Replacements in a nanobody designed against YlqC

The target was the KH domain RNA binding protein YlqC from Cyanophyceae: MKSATPDYAGLIRFLVQPFLETPDALRVDCEVLANGSRIWIRMAFEGTDKGRVFGRGGRNVQAIRSAIEGVAASVGQTVSLDIYGSGQNRDNDEDRPPRTTRSSPRPDAPKRPTKN

The starting nanobody, numbered sequentially along the chain, was: QVQLQESGGGLVQAGGSLRLSCAASGHTFEDYAMGWFRQAPGKEREFVGAINIFGDRTSYADSVKDRFTISRDNAKNTVYLEMNNLKPEDTAVYYCAARRTSTYYYDDEEEYDYWGQGTQVTVSS

The predicted pose of the binder on its target:
């Protein structure tokens, strides 16, 4: 199961947890893509911690990204970090998404599409 | 730590449907990606499908794609496998499994740290 892949989830928890008033709400998911060369990391935390995690001008989250990118580079991987629910999502990746990619899980009825 | 218990297996006719449940006990269910595997007698255990910790990404083995659906309910600490248009070759013991960390392939069973005891699904023609 393991290649020389770093414990990205553990690293993210180590870097992010000091900013959290609600550390138990931190969720981290890592997905391996492209035969192991790309790592997609998504994290979520309590919304009231968002300002502390991002820091002024996003400075804290940028530092976190840089740290994990450096670790990934040391083992020949690339990494992207997304914050789940922040408005920046990954379903806009330009590689051919699977045909079954759901664009929105919203069950809400179609709004005012004039046809239906 | 998480402990897993499957349920919902049974005998069903070909073309029918069945829904399996996997109840998890223990803390931090929300930190686990969940997978379903199956093993027919005399065969290797094979990947069926998986769902990420957020419930918004799933992957499936080609043999079950478009017939099986995985979902999860973190409030109930439960993952589901909805199986439709069942075929005799789907007959197997079905296992749910959980993995917490490490960024590897969803279909690699060695990445899953916790396993249920399995539930039998038998599809008759």

All structures and effects came from comparing computed models of the complex, and none was measured.

1. D56S/Y105F was made in the starting design, which served as the first reference (the best design so far). Binder D56 in CDR2 formed a salt bridge with target R42, while Y105 in CDR3 rested on target V32 and hydrogen bonded to the G36 backbone. Predicted engagement of the target waned, and the mutant was set aside. No reliable pose was obtained. The replacements removed a charge and a hydroxyl together, so their effects could not be separated.

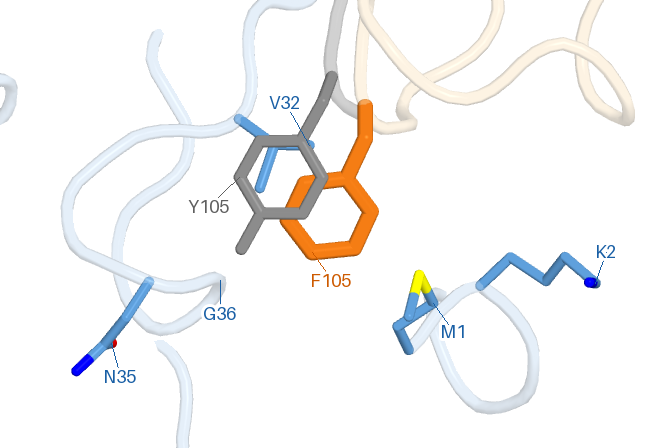
Binder Y105F near target K2, V32, N35 and G36, with the old side chain in gray, the new one in orange and target residues in blue. Throughout, dashed lines are the polar contacts of just the one model drawn; the text goes by what most predictions agree on, which may be fewer bonds.

2. F54Y altered a CDR2 ring that lay against target R27, D29, R42, M43, A44 and Y84. The model indicated greatly impaired binding, and F54 was retained. The mutant could not be placed with confidence. Tyrosine adds only a hydroxyl, which suggested that this site on the target's strands lacked either room or a partner for a polar group at the ring's tip.

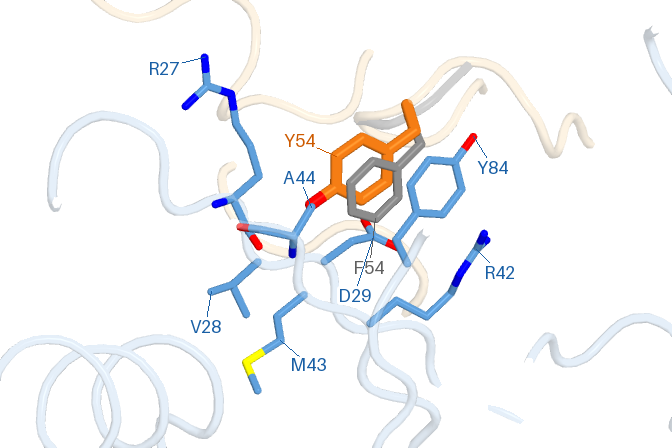
Binder F54Y, laid onto the reference pose, with target R27, D29, R42, A44 and Y84.

3. R57S/Y105F changed binder R57 in CDR2, which packed on target W40 and E31 and paired with the charge of E31, along with Y105, which contacted target V32 and G36. Predicted recognition was far poorer than in the reference, which stood, and the pose was uncertain. Y105F was shared with mutant 1, so the larger decline may have reflected the inability of a short serine to cover the tryptophan or reach the glutamate.

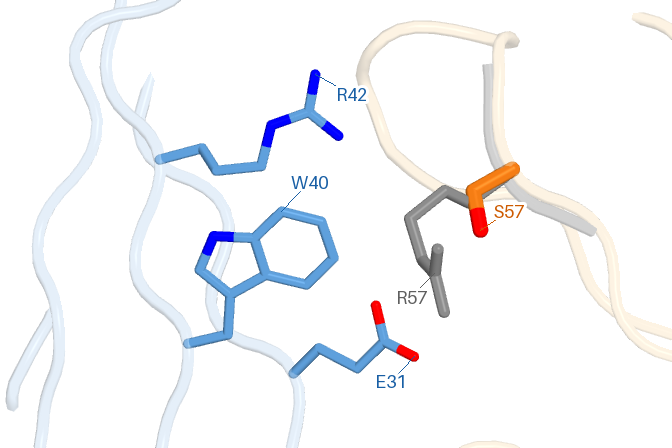
Binder R57S, laid onto the reference pose, with target E31, W40 and R42.

4. F54V/Y104H combined a replacement of the CDR2 phenylalanine on the target's strands with one of binder Y104 in CDR3, which touched target K2 and T5 and hydrogen bonded to the S3 backbone. Modelled association was strongly disfavored relative to the reference, and neither replacement was kept. No dependable pose emerged. Valine probably could not span the surface that F54 had covered, although the histidine may also have contributed.

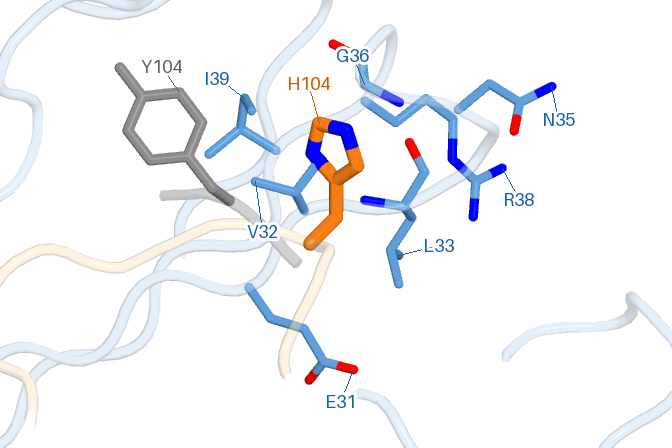
Binder Y104H, laid onto the reference pose, with target E31, V32, L33 and I39.

5. Y104L placed an aliphatic side chain where the binder's tyrosine had met K2, S3 and T5 at the target's N-terminus. It was predicted to benefit binding, and the mutant became the reference. In a shifted pose, L104 packed on target T5, C30, V32 and I39, a largely nonpolar patch that plausibly suited leucine. Binder E30 exchanged its salt bridge with target R27 for a backbone hydrogen bond, and binder F54 lost contact with target M43.

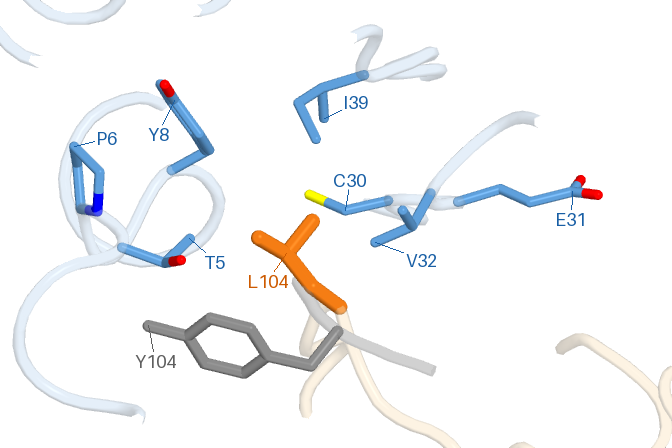
Binder Y104L with target T5, C30, V32 and I39.

6. S102R enlarged a CDR3 serine that lay against target D29. Predicted engagement fell sharply, and S102 was kept. The model found no convincing pose. Although arginine could in principle pair with D29, it may have been too long for this position, or been repelled by nearby target R13.

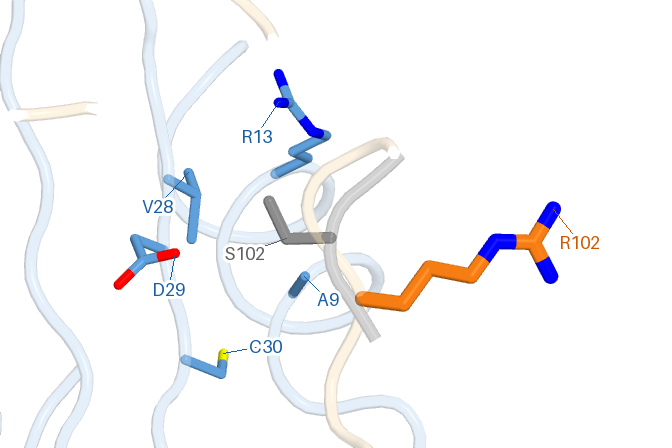
Binder S102R with target A9, R13, D29 and C30.

7. N52Y replaced a CDR2 asparagine that only grazed target D29 and R42. The computed result was severely impaired binding, and the reference was unchanged. The mutant had no well-defined pose. The light contact of asparagine evidently did not imply free space, and an aromatic ring may have crowded CDR2 against the target's strands.

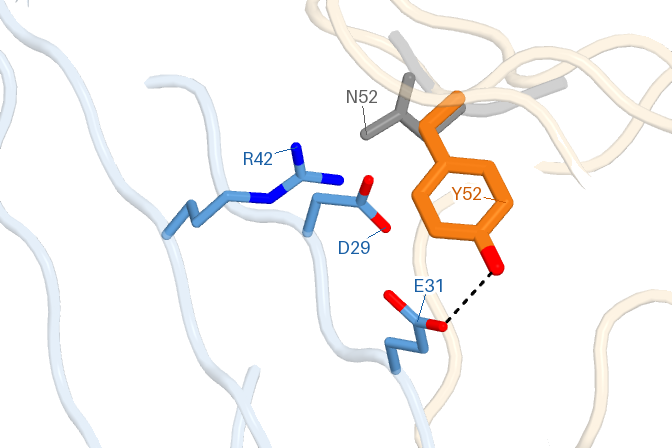
Binder N52Y with target D29, E31 and R42.

8. L104E introduced a charge where the binder's leucine packed on target T5, C30, V32 and I39. Recognition was predicted to be much poorer than in the reference, so leucine remained. No trustworthy pose resulted. A carboxylate on this patch would give up water without gaining a countercharge, which could account for the decline.

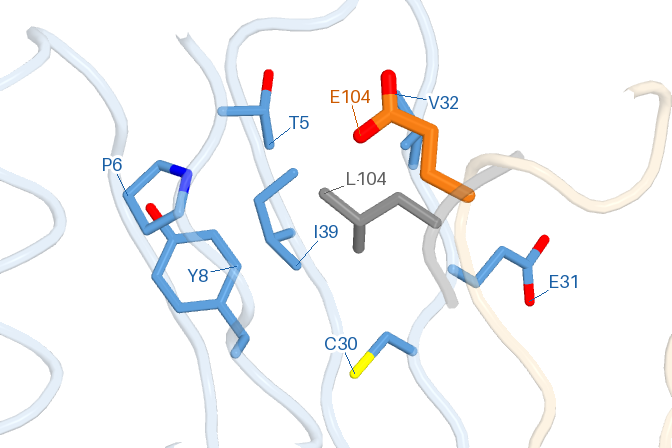
Binder L104E, laid onto the reference pose, with target T5, C30, V32 and I39.

9. D56F/L104W put aromatic residues in place of binder D56, the partner of target R42, and L104, which sat on the patch around target V32 and I39. Computed association was heavily disfavored, and the mutant was discarded. Its placement was unresolved. Loss of the salt bridge, the bulk of the new rings, or both may have been responsible.

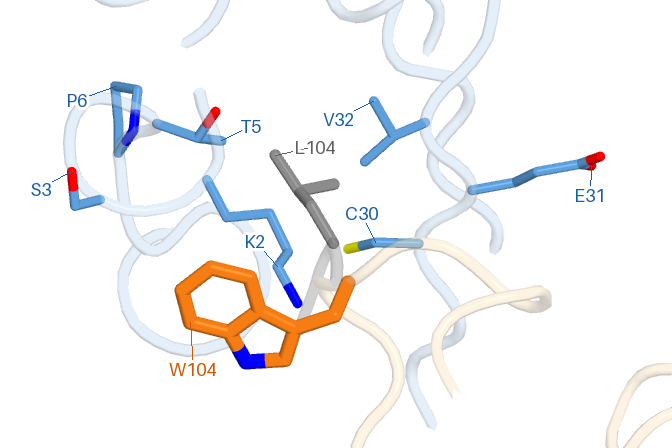
Binder L104W with target T5, P6, C30 and V32.

10. L104Y/Y105G restored tyrosine at binder position 104, where leucine had contacted target T5, C30, V32 and I39, and removed the side chain of Y105, which now hydrogen bonded to target T5 and packed on V32. The pair was predicted to be beneficial and was carried forward as the reference. The pose was different: Y104 again met target K2 and the S3 backbone, while G105 made no persistent contact. This mutant differed from the starting design only by Y105G, so glycine accounted for the gain over the start. The contacts did not explain it, but lower bulk or greater backbone freedom may have let CDR3 settle more easily.

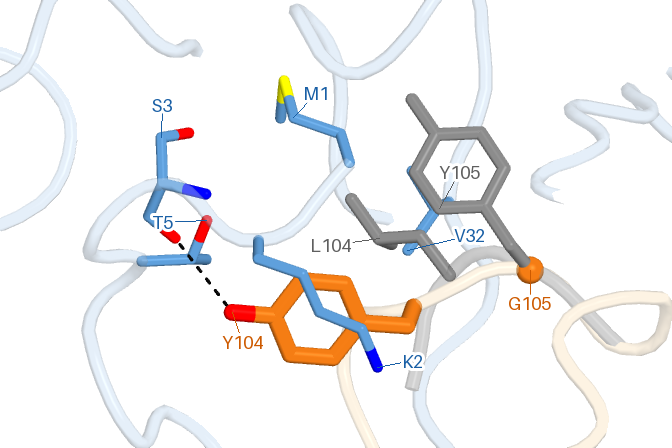
Binder L104Y/Y105G, with the previous binder laid onto the new pose, near target K2, S3, T5 and V32.

11. T101S/G105F changed two CDR3 residues. Binder T101 packed on target A9, V28, D29 and C30 and hydrogen bonded to the V28 backbone, whereas G105 had no lasting contact. Modelled engagement weakened greatly, and the reference stayed. No pose could be assigned with confidence. Returning a ring to position 105 may have undone the advantage of glycine, but the loss of the threonine methyl was not tested separately.

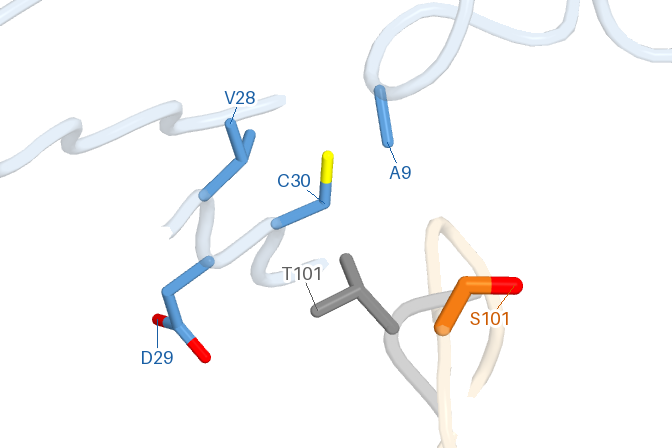
Binder T101S, laid onto the reference pose, with target A9, V28, D29 and C30.

12. I53V/T101S trimmed a methyl group from both binder I53 in CDR2, which packed on target R27 and D29, and T101, which lay along target V28 to C30 and touched A9. The model indicated improved binding, and this mutant became the reference. The pose shifted, with V53 making a backbone hydrogen bond to target D29 and S101 bonding to the target C30 backbone. In CDR1, binder E30 and D31 gained salt bridges with target R27 and R13, respectively, and D31 also bonded to the V28 backbone. Binder T103 no longer packed on target T5. The smaller side chains may jointly have allowed a closer fit to the strand. The tolerance of serine here also pointed to G105F as the likelier liability in mutant 11.

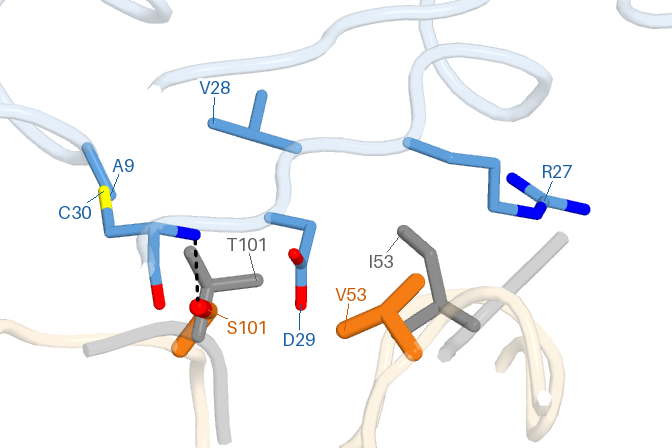
Binder I53V/T101S with target R27, V28, D29 and C30.

13. R57Q neutralized the binder arginine that packed on target E31 and W40 and stood near the like charge of target R42. Predicted recognition was far poorer than in the reference, and R57 was retained. Glutamine barely reached any of these residues. Binder D31 also lost its packing on target R27, and binder V53 and T103 lost hydrogen bonds to target D29 and T5. As with serine in mutant 3, the length and charge of arginine appeared to be worth more than any relief from repulsion.

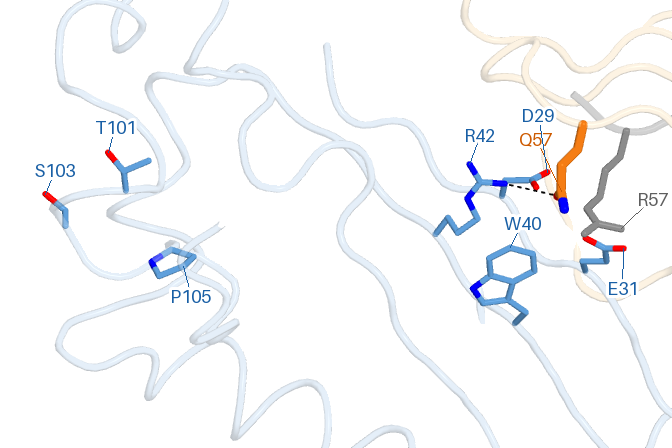
Binder R57Q with target E31, W40 and R42.

14. E30Y/D31Q replaced the CDR1 acids that paired with target R27 and R13, of which binder D31 also bonded to the target V28 backbone. Association was predicted to be disfavored relative to the reference, and the pair was dropped. Y30 packed on target D24, A25 and R27, both new residues bonded to the D24 backbone, and Q31 also bonded to that of L26. Binder V53 and T103 traded their hydrogen bonds for packing on target R27 and T5. These neutral contacts apparently did not make up for the lost salt bridges and hydrogen bonds.

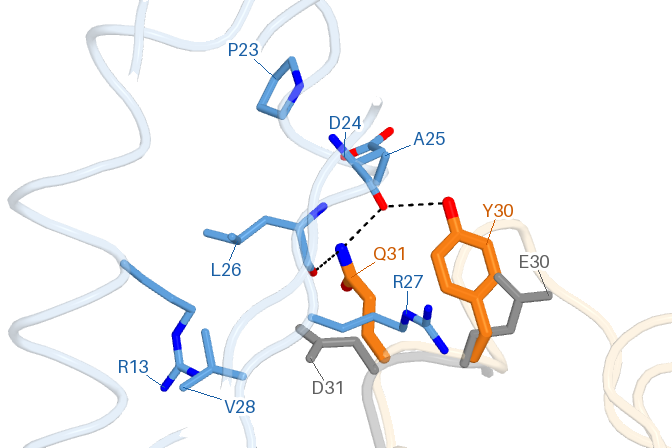
Binder E30Y/D31Q with target R13, D24, L26 and R27.

15. E30S/E109P changed binder E30, the partner of target R27, and E109 in CDR3, which made no stable contact. The pair was predicted to be roughly neutral for binding and was not adopted. S30 still packed on R27 without the salt bridge, and P109 stayed clear of the target. That bridge therefore seemed dispensable, suggesting that the decline in mutant 14 arose from losing D31 or introducing tyrosine.

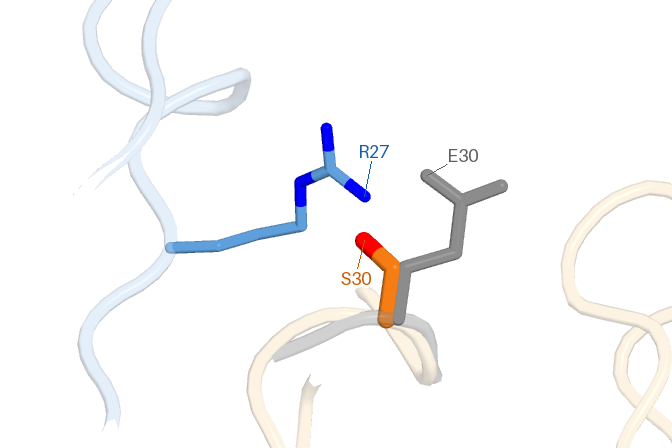
Binder E30S with target R27.

16. S101Y/E110Y replaced binder S101, which touched target D29 and bonded to the C30 backbone, and E110 in CDR3, which formed a salt bridge with target R112. Predicted engagement dropped steeply, and the reference was kept. The model gave no credible pose. Tyrosine was probably too large for a position so close to the target's backbone, though the lost charge pair may have added to the effect.

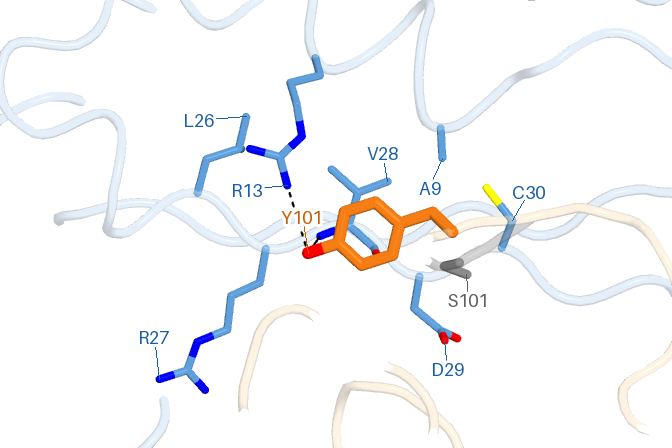
Binder S101Y with target A9, R13, V28, D29 and C30.

17. S102D/G105R added charges at CDR3 residues that only brushed the target, S102 at C30 and G105 at A109 and P110. Computed binding was greatly impaired, and neither replacement was retained. In a shifted pose, D102 packed on target A9 and R105 found no steady partner. Binder E30 lost target R27, while binder D31 switched its salt bridge from target R13 to R27. New contacts from binder R57 to target R42 and from binder S101 to the target V28 backbone did not compensate. The larger, charged side chains may have displaced CDR3 and, with it, CDR1.

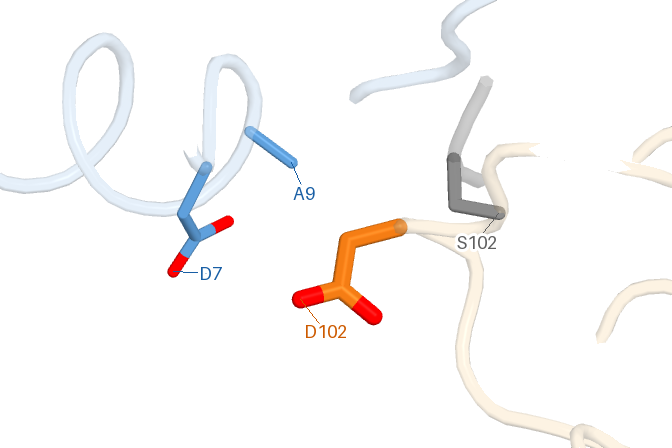
Binder S102D with target D7 and A9.

18. D56G/S101Q removed the binder carboxylate paired with target R42 and lengthened the serine bonded to the target C30 backbone. Modelled recognition was much poorer than in the reference, which remained in place. The pose was indeterminate. Either replacement could have been responsible, since every mutant lacking D56 had fared worse, as had the other mutant with a large residue at position 101.

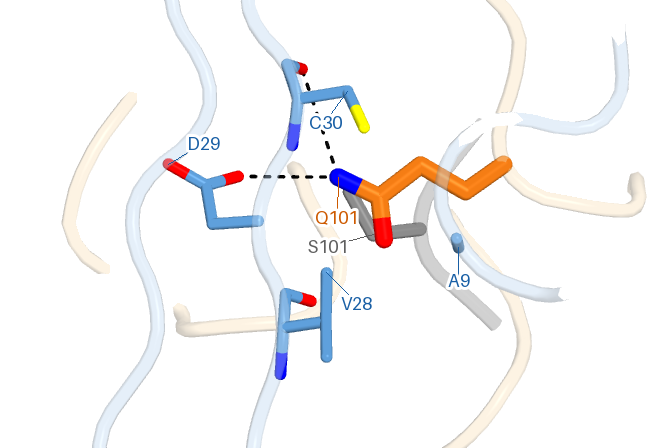
Binder S101Q with target A9, V28, D29 and C30.

The best design was mutant 12, which carried I53V/T101S/Y105G relative to the start. It had a confidently modelled interface and far better predicted binding than the starting design. Its sequence was: QVQLQESGGGLVQAGGSLRLSCAASGHTFEDYAMGWFRQAPGKEREFVGAINVFGDRTSYADSVKDRFTISRDNAKNTVYLEMNNLKPEDTAVYYCAARRSSTYGYDDEEEYDYWGQGTQVTVSS

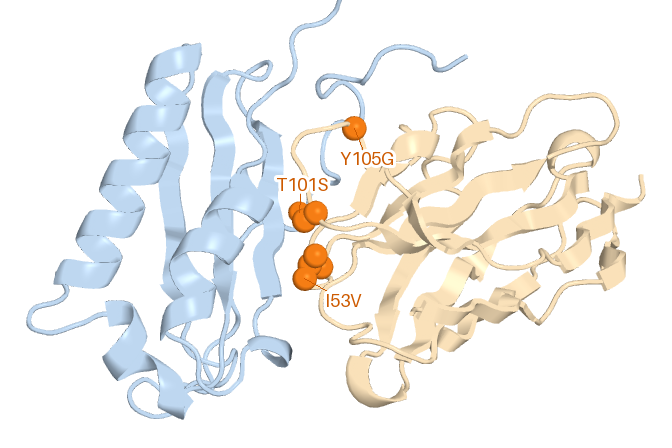
The final complex, with the target in pale blue, the binder in pale orange and side chains differing from the start as orange spheres.

Overall, the predictions favored a close fit to the target strand from R27 to V32 and its neighbors W40 to A44. In CDR2, they favored phenylalanine at binder position 54, arginine at 57 against target E31 and W40, and an acid at 56 facing target R42, although D56 was never replaced alone. Compact residues suited binder positions 52, 53, 101 and 102, with V53 and S101 hydrogen bonding to the strand and N52 to target E31. In CDR1, D31 facing target R13 appeared more valuable than the charge of E30.

In CDR3, the predictions favored glycine at position 105 and either tyrosine at 104, against the target's terminal segments, or, while Y105 was present, leucine on the patch around target V32 and I39. The final model also placed binder T103 on that patch and paired binder E110 and E111 with target R112, though these contacts were not tested singly. The predictions argued against bulky side chains at binder positions 52, 101, 102 and 105, a hydroxyl on the ring at 54, a shorter neutral residue at 57, and a negative charge at 104.